# Antibody substitutions against a DUF559 domain-containing protein

The target is a DUF559 domain-containing protein: MPPHFEIYRRAAGMRRSLTPPEARLWACLKAGGLEGLKFRRQHPIGPYILDFYCPAARLAVEVDGAAHDDPEQIAHDERRTRWLATQSVEVLWVRATDVRDHLDGVLASILRHATGR

The starting antibody Fv, numbered sequentially along each chain: VH: QVQLVQSGAEVKKPGASVKVSCKASGYISPRGYVHWVRQAPGQGLEWMGYINLESGMIKYNEKFKGKATMTSDTSASTAYMELSSLRSDDTAVYYCAREEYPFSNLMAYWGQGTTVTVSS VL: DIVMTQSPSTLSASVGDRVTITCKASQSISFLVAWYQQKPGKAPKLLISDAKTLQSGVPSRFSGSGSGTEFTLTISSLQPDDFATYFCQQEYSLPYTFGQGTKLEIK

Predicted starting complex, target first:
């Protein structure tokens, strides 16, 4: 079974538990809660799964955990972002600690990057 | 921490082009955007656009499409802006500015500015 | 484009004064306003984001308020370092736009 089929099957058939910062952010984004923007969670696209995706804005929002020291993870994230750019999808990274401590600022940043209309 | 260092002042004749650089020094996240803002002598500030340093995706202020071309070199943590077909009213200070990763404000760090003078 | 109109254009004040600068947007921009300070020959400095969020290192005598179409920057007790030009900026819709500036001068 090809790896990309497994990724799609998992995304289509199962939802993973949100981390606490992801759940907090999703509570604000779901059902058009941020200025009517429609977000999807765990959205499959190509070989990747996006944490939160707004199709109308072509904007992915990714919750970034503790500071990344792992070169392999950094390189993977850079390849993913460049690939998404070829699909005209913008990636906005937000820190988990900022979702916890500065949620209004995170929402302002998301709204700011979703504009362009 | 983050410092944005821009290339030096330029004096140009009408019709020429100029390429301004903006290099981030110190530790910065490869994620985020570099904005370009201009300020004509004695005037206010005009937002020209931004470029995602990691992906190269760009959004231009429509006023500057065709005048400005933004590029980036992710490996050098450097953004560039080229101005083409210069006219005397392109005389201004050009700033780069960057969002502080992570979070809510767009232009927390500013370069020192690059003065471009177009003399006829 | 969203037009940001500042008032007054020039303000004369003395050290210790309370100063208020107003910015009006041509349409509702929620709370997506930033305030900058600029001194001659220097780059702008971000003071306040998202209408009221004070930036790190900015003295607490600066405060911001407002939502929708009207926003204010207040300096509660003016200090010598505060004489500068101030700009508001909307961050709601592209292109991002600045107010024309308010020059704060010593009386």

All structures and effects on binding described here are computed; none has been measured.

## 1. Heavy-chain R31K and light-chain E91R

Q: Heavy-chain Arg31 forms salt bridges with target Asp64 and Asp77 and rests against Trp93. Light-chain Glu91 pairs with target Arg112. How does R31K/E91R compare with the starting design, the first baseline?

A: It is predicted to bind far more weakly and is dropped. No reliable pose emerges. Repulsion between the new arginine and target Arg112 is plausible, but the substitutions cannot be judged separately.

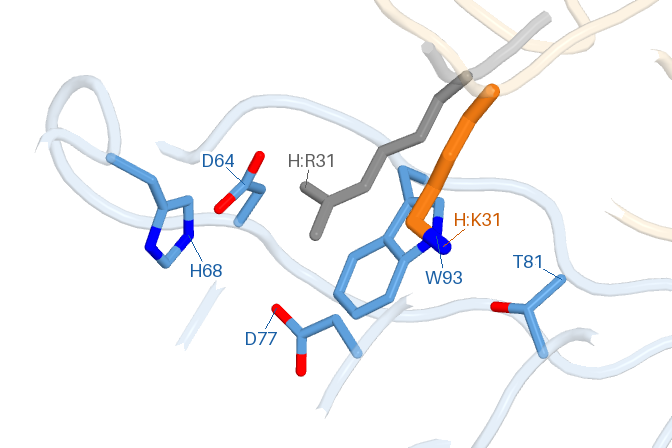
Heavy-chain R31K, laid onto the baseline pose, with the old side chain gray, the new one orange, and target Asp64, Asp77 and Trp93 among the blue residues. These views use one predicted model apiece and draw its polar contacts as dashes; only those that persist from model to model count as bonds in the text.

## 2. Light-chain E91L/Y92N

Q: Light-chain Glu91 makes a salt bridge with target Arg112, while its neighbor Tyr92 grazes target Glu35, Leu111 and Thr115. What does E91L/Y92N do?

A: The calculation strongly disfavors it, so the baseline stands. The antibody cannot be placed with confidence. Leucine has no charge to offer target Arg112, which may matter, although Y92N could also contribute.

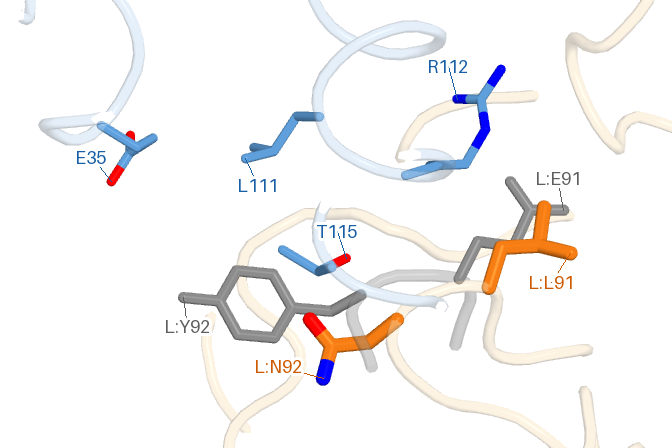
Light-chain E91L/Y92N with target Glu35, Leu111, Arg112 and Thr115.

## 3. Heavy-chain R31N

Q: What happens when heavy-chain Arg31, which reaches target Asp64, Asp77 and Trp93, becomes a shorter, neutral asparagine?

A: Predicted binding is about the same, and the baseline is kept. Asn31 makes no consistent contact with the target, suggesting that the arginine's salt bridges bring little net benefit. Such pairs can gain little over leaving the charges in water.

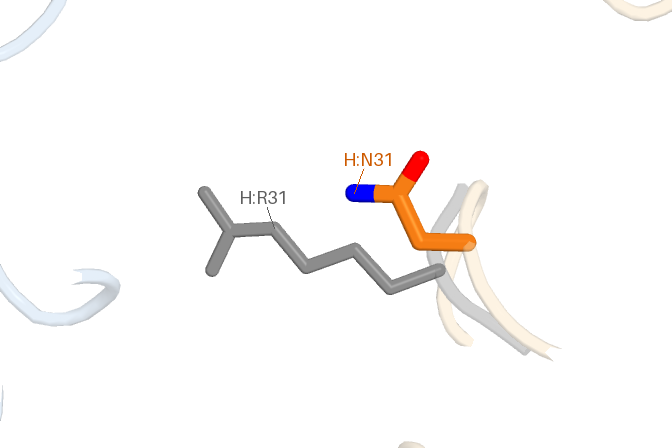
Heavy-chain R31N, with the baseline laid onto the new pose and no target residue near enough to draw.

## 4. Heavy-chain N105E

Q: Heavy-chain Asn105 only brushes target Arg112. How does a glutamate fare there?

A: The modelled interface deteriorates sharply, and N105E is discarded. An acid near an arginine might look attractive, but no dependable pose results, and the contacts do not explain why. One possibility is excess negative charge, since light-chain Asp50 and Glu91 already pair with target Arg112.

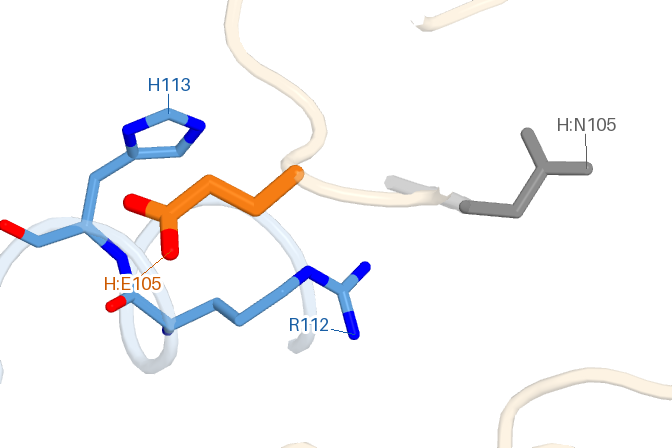
Heavy-chain N105E, laid onto the baseline pose beside target Arg112 and His113.

## 5. Heavy-chain Y101D/P102R

Q: In the CDR-H3 loop, heavy-chain Tyr101 lightly touches target Arg95, and Pro102 has no regular partner. What follows from Y101D/P102R?

A: This candidate is predicted to bind more tightly and becomes the baseline. Heavy-chain Asp101 forms a salt bridge with target Arg95, while heavy-chain Arg102 pairs with target Asp98 and lies against His102. Heavy-chain Phe103 trades a backbone hydrogen bond to target Ser109 for packing against His102 and Gly105, and heavy-chain Glu54 gains a hydrogen bond to target Trp93. Complementary charges probably help, though neither substitution can take sole credit.

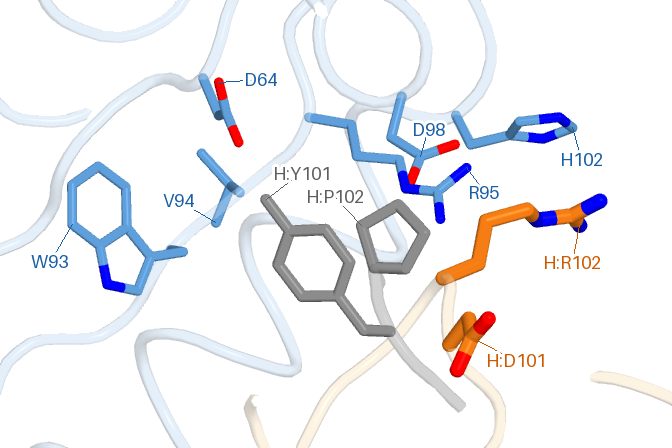
Heavy-chain Y101D/P102R with target residues including Arg95, Asp98 and His102.

## 6. Heavy-chain Y33N/R102K

Q: Heavy-chain Tyr33 hydrogen-bonds to target Glu90 and His113, and heavy-chain Arg102 engages target Asp98 and His102. How does Y33N/R102K compare?

A: The calculation finds little difference, and neither substitution is adopted. Asn33 only skims target Glu90 and His113, and Lys102 barely reaches target Asp98. The heavy-chain backbone bond to target Ser109 shifts from Ser104 to Phe103. Keeping the positive charge at position 102 may cushion the loss of close contacts.

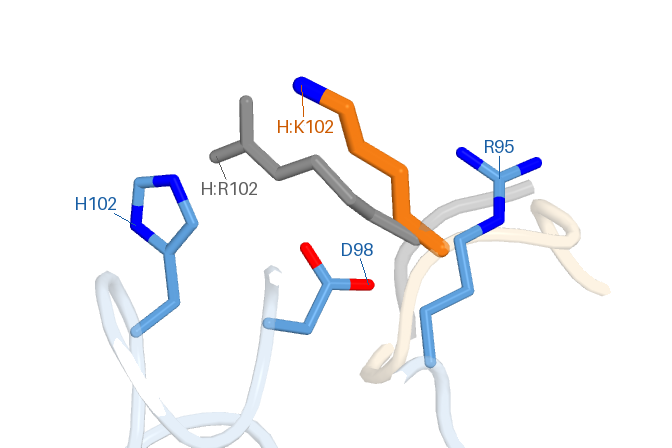
Heavy-chain R102K with target Arg95, Asp98 and His102.

## 7. Heavy-chain F103T

Q: Heavy-chain Phe103 lies across target Asp98, His102, Gly105 and Val106. What is the effect of threonine here?

A: Much weaker binding is predicted, so Phe103 stays. The candidate has no trustworthy pose. A broad aromatic ring can cover the surface around a glycine, and the small, polar threonine probably cannot replace that packing.

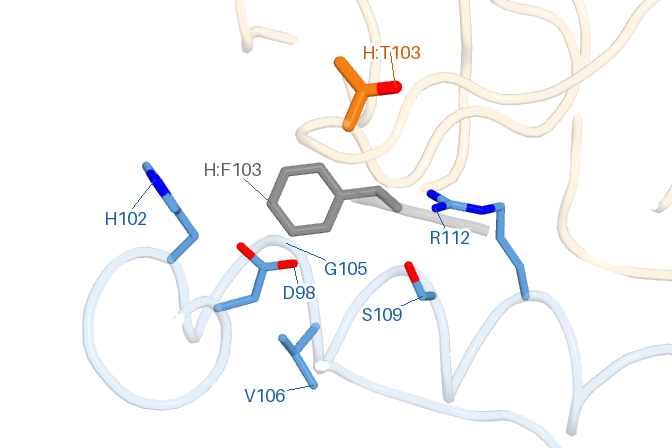
Heavy-chain F103T, laid onto the baseline pose near target Asp98, His102, Gly105 and Val106.

## 8. Heavy-chain R102D

Q: Heavy-chain Arg102 pairs with target Asp98 and touches His102. What if R102D reverses its charge?

A: The candidate is heavily disfavored by the calculation and is set aside. Its placement is uncertain, but repulsion from target Asp98 is a likely cause. That reading fits the other residues seen here: proline, arginine and lysine all allow a modelled complex, and none is acidic.

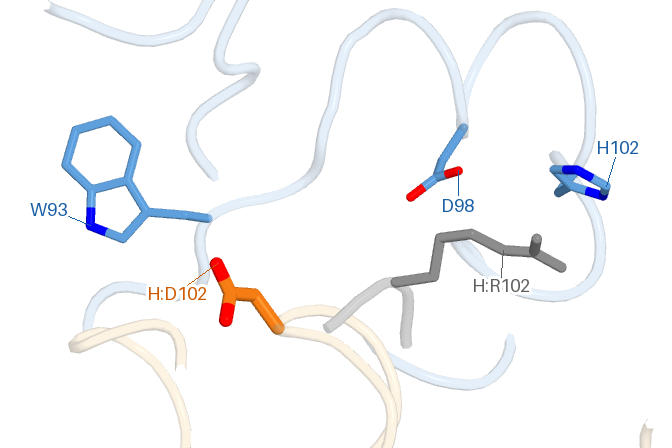
Heavy-chain R102D, laid onto the baseline pose with target Trp93, Asp98 and His102.

## 9. Heavy-chain N52Y and light-chain Y92T

Q: Heavy-chain Asn52 grazes target Glu90. Light-chain Tyr92 now rests on target Thr115, with backbone hydrogen bonds to Thr115 and Gly116. How does N52Y/Y92T fare?

A: It is predicted to bind far more weakly, and the baseline holds. No clear binding geometry is found. Added bulk near target Glu90 or the loss of the ring against Thr115 could be responsible.

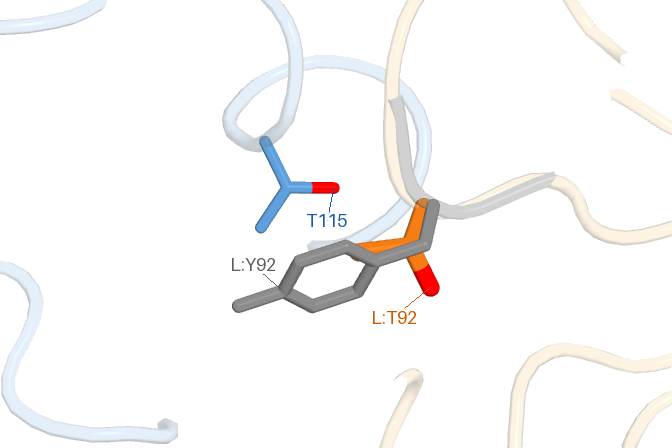
Light-chain Y92T, laid onto the baseline pose beside target Thr115.

## 10. Heavy-chain R31K/L106I

Q: Heavy-chain Arg31 contacts target Asp64, Asp77 and Trp93, and heavy-chain Leu106 leans on target Arg112. What comes of R31K/L106I?

A: The modelled interface deteriorates greatly, and the pair is dropped. Lys31 loses the salt bridges and scarcely touches target Trp93, while Ile106 still meets target Arg112. Hydrogen bonds from heavy-chain Tyr33 to target His113 and from heavy-chain Tyr50 to target Arg117 disappear. Since R31N sheds the same salt bridges at little cost, they are an unlikely explanation. Isoleucine's branching might disturb its neighbors, but L106I is not tested alone.

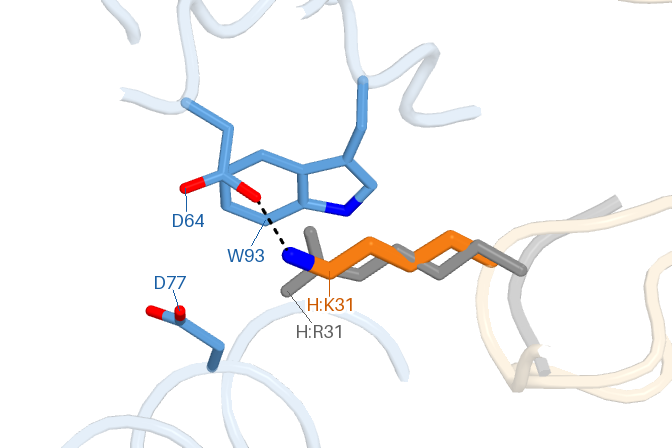
Heavy-chain R31K with target Asp64, Asp77 and Trp93.

## 11. Heavy-chain L106Y and light-chain L94G

Q: Heavy-chain Leu106 sits against target Arg112, and light-chain Leu94 just reaches target Gly116. What does L106Y/L94G do?

A: The calculation disfavors it by a wide margin, and both leucines remain. Without a credible pose, the cause is open: tyrosine may crowd target Arg112, or glycine may loosen the light-chain loop.

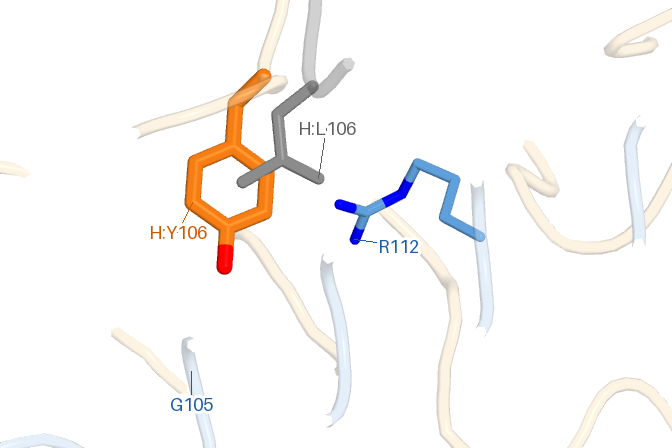
Heavy-chain L106Y with target Gly105 and Arg112.

## 12. Heavy-chain N105D and light-chain L32F

Q: Heavy-chain Asn105 now touches target His113, while light-chain Leu32 nestles against target Leu111 and Arg112. How does N105D/L32F compare?

A: Predicted binding is much weaker, leaving the baseline unchanged. The new contacts cannot be assigned reliably. The result echoes N105E and suggests that acids suit heavy-chain position 105 poorly, although the larger phenylalanine may also fit badly.

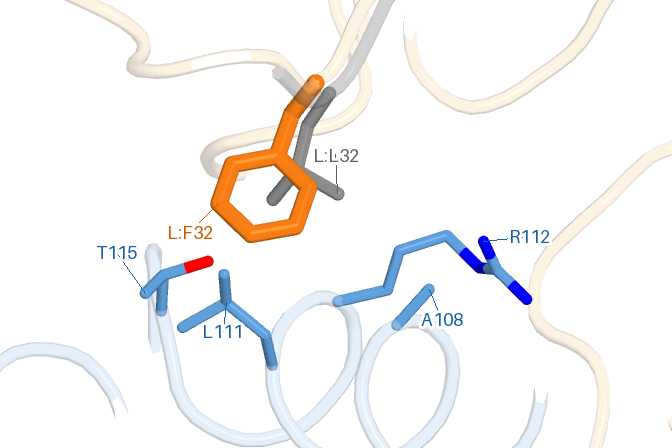
Light-chain L32F, laid onto the baseline pose with target Ala108, Leu111, Arg112 and Thr115.

## 13. Heavy-chain K59D

Q: Heavy-chain Lys59 sits close to another positive charge, target Arg117. What happens with aspartate in its place?

A: K59D is strongly disfavored by the calculation and is not kept. No convincing pose appears, although simple charge matching would suggest a gain. The contacts with the target do not explain this result.

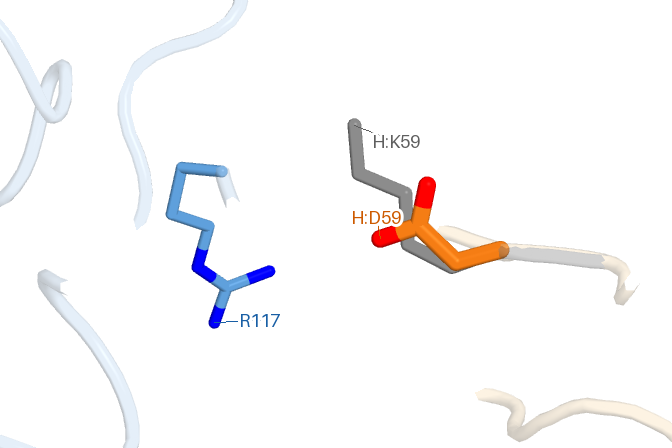
Heavy-chain K59D, laid onto the baseline pose beside target Arg117.

## 14. Heavy-chain Y33R

Q: In CDR-H1, heavy-chain Tyr33 hydrogen-bonds to target Glu90 and His113 and rests on the histidine. What does arginine do here?

A: The modelled interface improves, and Y33R joins the baseline. Arg33 forms a salt bridge with target Glu90 and still lies against His113. Heavy-chain Tyr50 switches its hydrogen bond from target Arg117 to Glu90, and heavy-chain Met57 gains contact with target Val89. Meanwhile, heavy-chain Arg31 loses its salt bridge to target Asp77, and heavy-chain Arg102 its packing against target His102. Charge pairing with Glu90, which neither tyrosine nor asparagine offers, probably drives the gain.

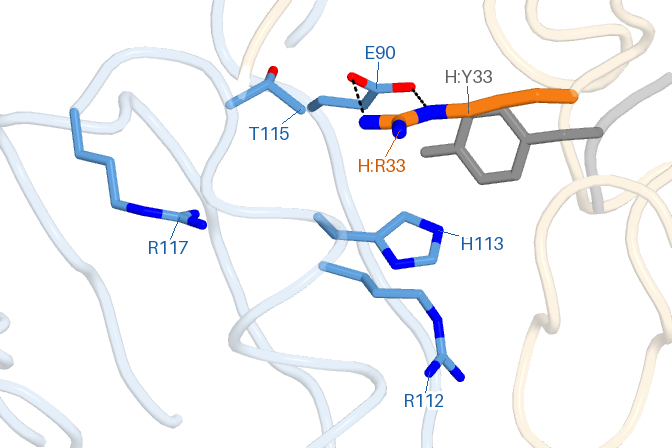
Heavy-chain Y33R with target residues including Glu90, His113 and Arg117.

## 15. Heavy-chain D101Y and light-chain E91Q

Q: In this baseline, heavy-chain Asp101 has no persistent target contact, and light-chain Glu91 rests against target Arg112. What follows from D101Y/E91Q?

A: The candidate is predicted to bind more weakly and is passed over. Tyr101 lies against target Arg95, and Gln91 still touches target Arg112. In the heavy chain, Tyr50 leaves target Glu90, Asn105 loses its hydrogen bond to target Arg112, and Arg102 approaches the like-charged target Arg95. Heavy-chain Arg31 and Ser104 regain bonds to target Asp77 and Arg112, respectively. Removing acids near the target's arginines may be the cost, but either substitution could be responsible.

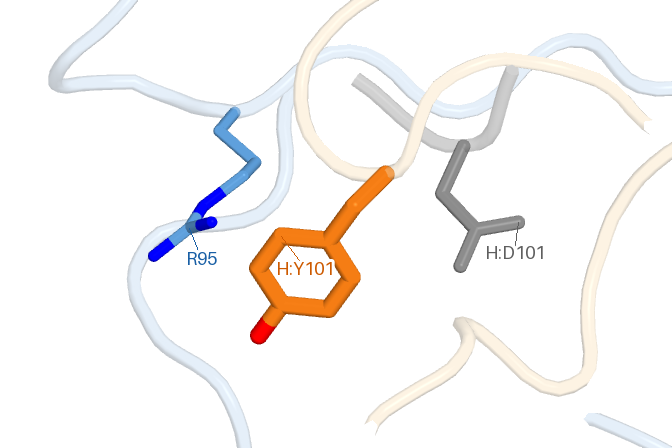
Heavy-chain D101Y with target Arg95.

## 16. Heavy-chain E54N

Q: Heavy-chain Glu54, in CDR-H2, lies against target Thr81. How does E54N fare?

A: Predicted binding is essentially unchanged, and Glu54 is retained. Asn54 only brushes target Thr81. Heavy-chain Ser104 gains a backbone hydrogen bond to target Arg112, while heavy-chain Arg102 nears target Arg95. The glutamate's charge and length appear to matter little.

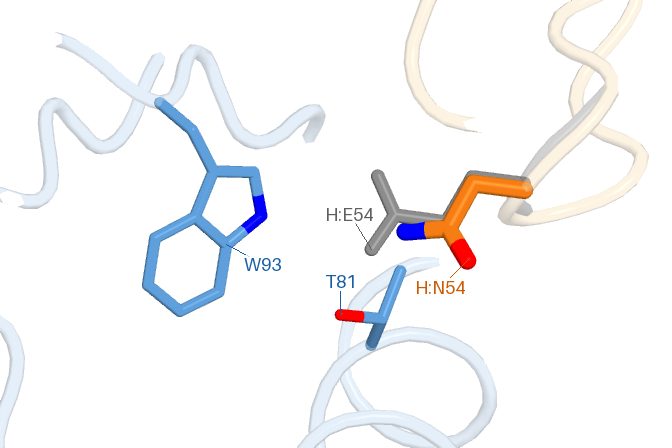
Heavy-chain E54N with target Thr81 and Trp93.

## What the predictions favor

The best design carries heavy-chain Y33R/Y101D/P102R. It is predicted to bind far more tightly than the start, with moderate confidence in the modelled interface.

Its sequence is: VH: QVQLVQSGAEVKKPGASVKVSCKASGYISPRGRVHWVRQAPGQGLEWMGYINLESGMIKYNEKFKGKATMTSDTSASTAYMELSSLRSDDTAVYYCAREEDRFSNLMAYWGQGTTVTVSS VL: DIVMTQSPSTLSASVGDRVTITCKASQSISFLVAWYQQKPGKAPKLLISDAKTLQSGVPSRFSGSGSGTEFTLTISSLQPDDFATYFCQQEYSLPYTFGQGTKLEIK

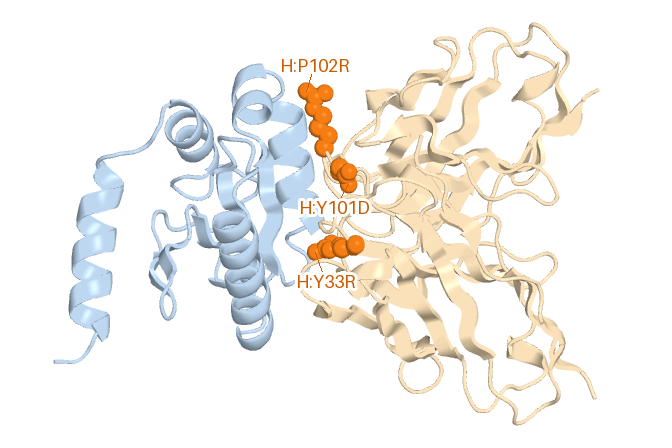
The final complex, with the target pale blue, the antibody pale orange and the side chains of heavy-chain Y33R/Y101D/P102R as orange spheres.

The predictions favor matching the target's local charges. The clearest case is arginine at heavy-chain position 33, facing target Glu90 with support from heavy-chain Tyr50. Heavy-chain Asp101 and Arg102 are favored as a pair near target Arg95 and Asp98, although their salt bridges do not persist in the final model. Beside them, the aromatic Phe103 is strongly preferred to threonine.

Target Arg112 is a hub of the modelled interface, met by acidic light-chain Asp50 and Glu91, neutral heavy-chain Asn105, and the leucines at heavy-chain 106 and light-chain 32. Further nonpolar packing, not probed by any substitution, comes from light-chain Phe31 on target Ala108 and Leu111, and from heavy-chain Met57 around target Val89. Heavy-chain positions 31 and 54 each tolerate asparagine.

The calculations argue against acids at heavy-chain positions 59, 102 and 105, even where a target arginine is close. They also suggest leaving light-chain Glu91 and Tyr92 and heavy-chain Leu106 alone, though that evidence comes only from paired substitutions.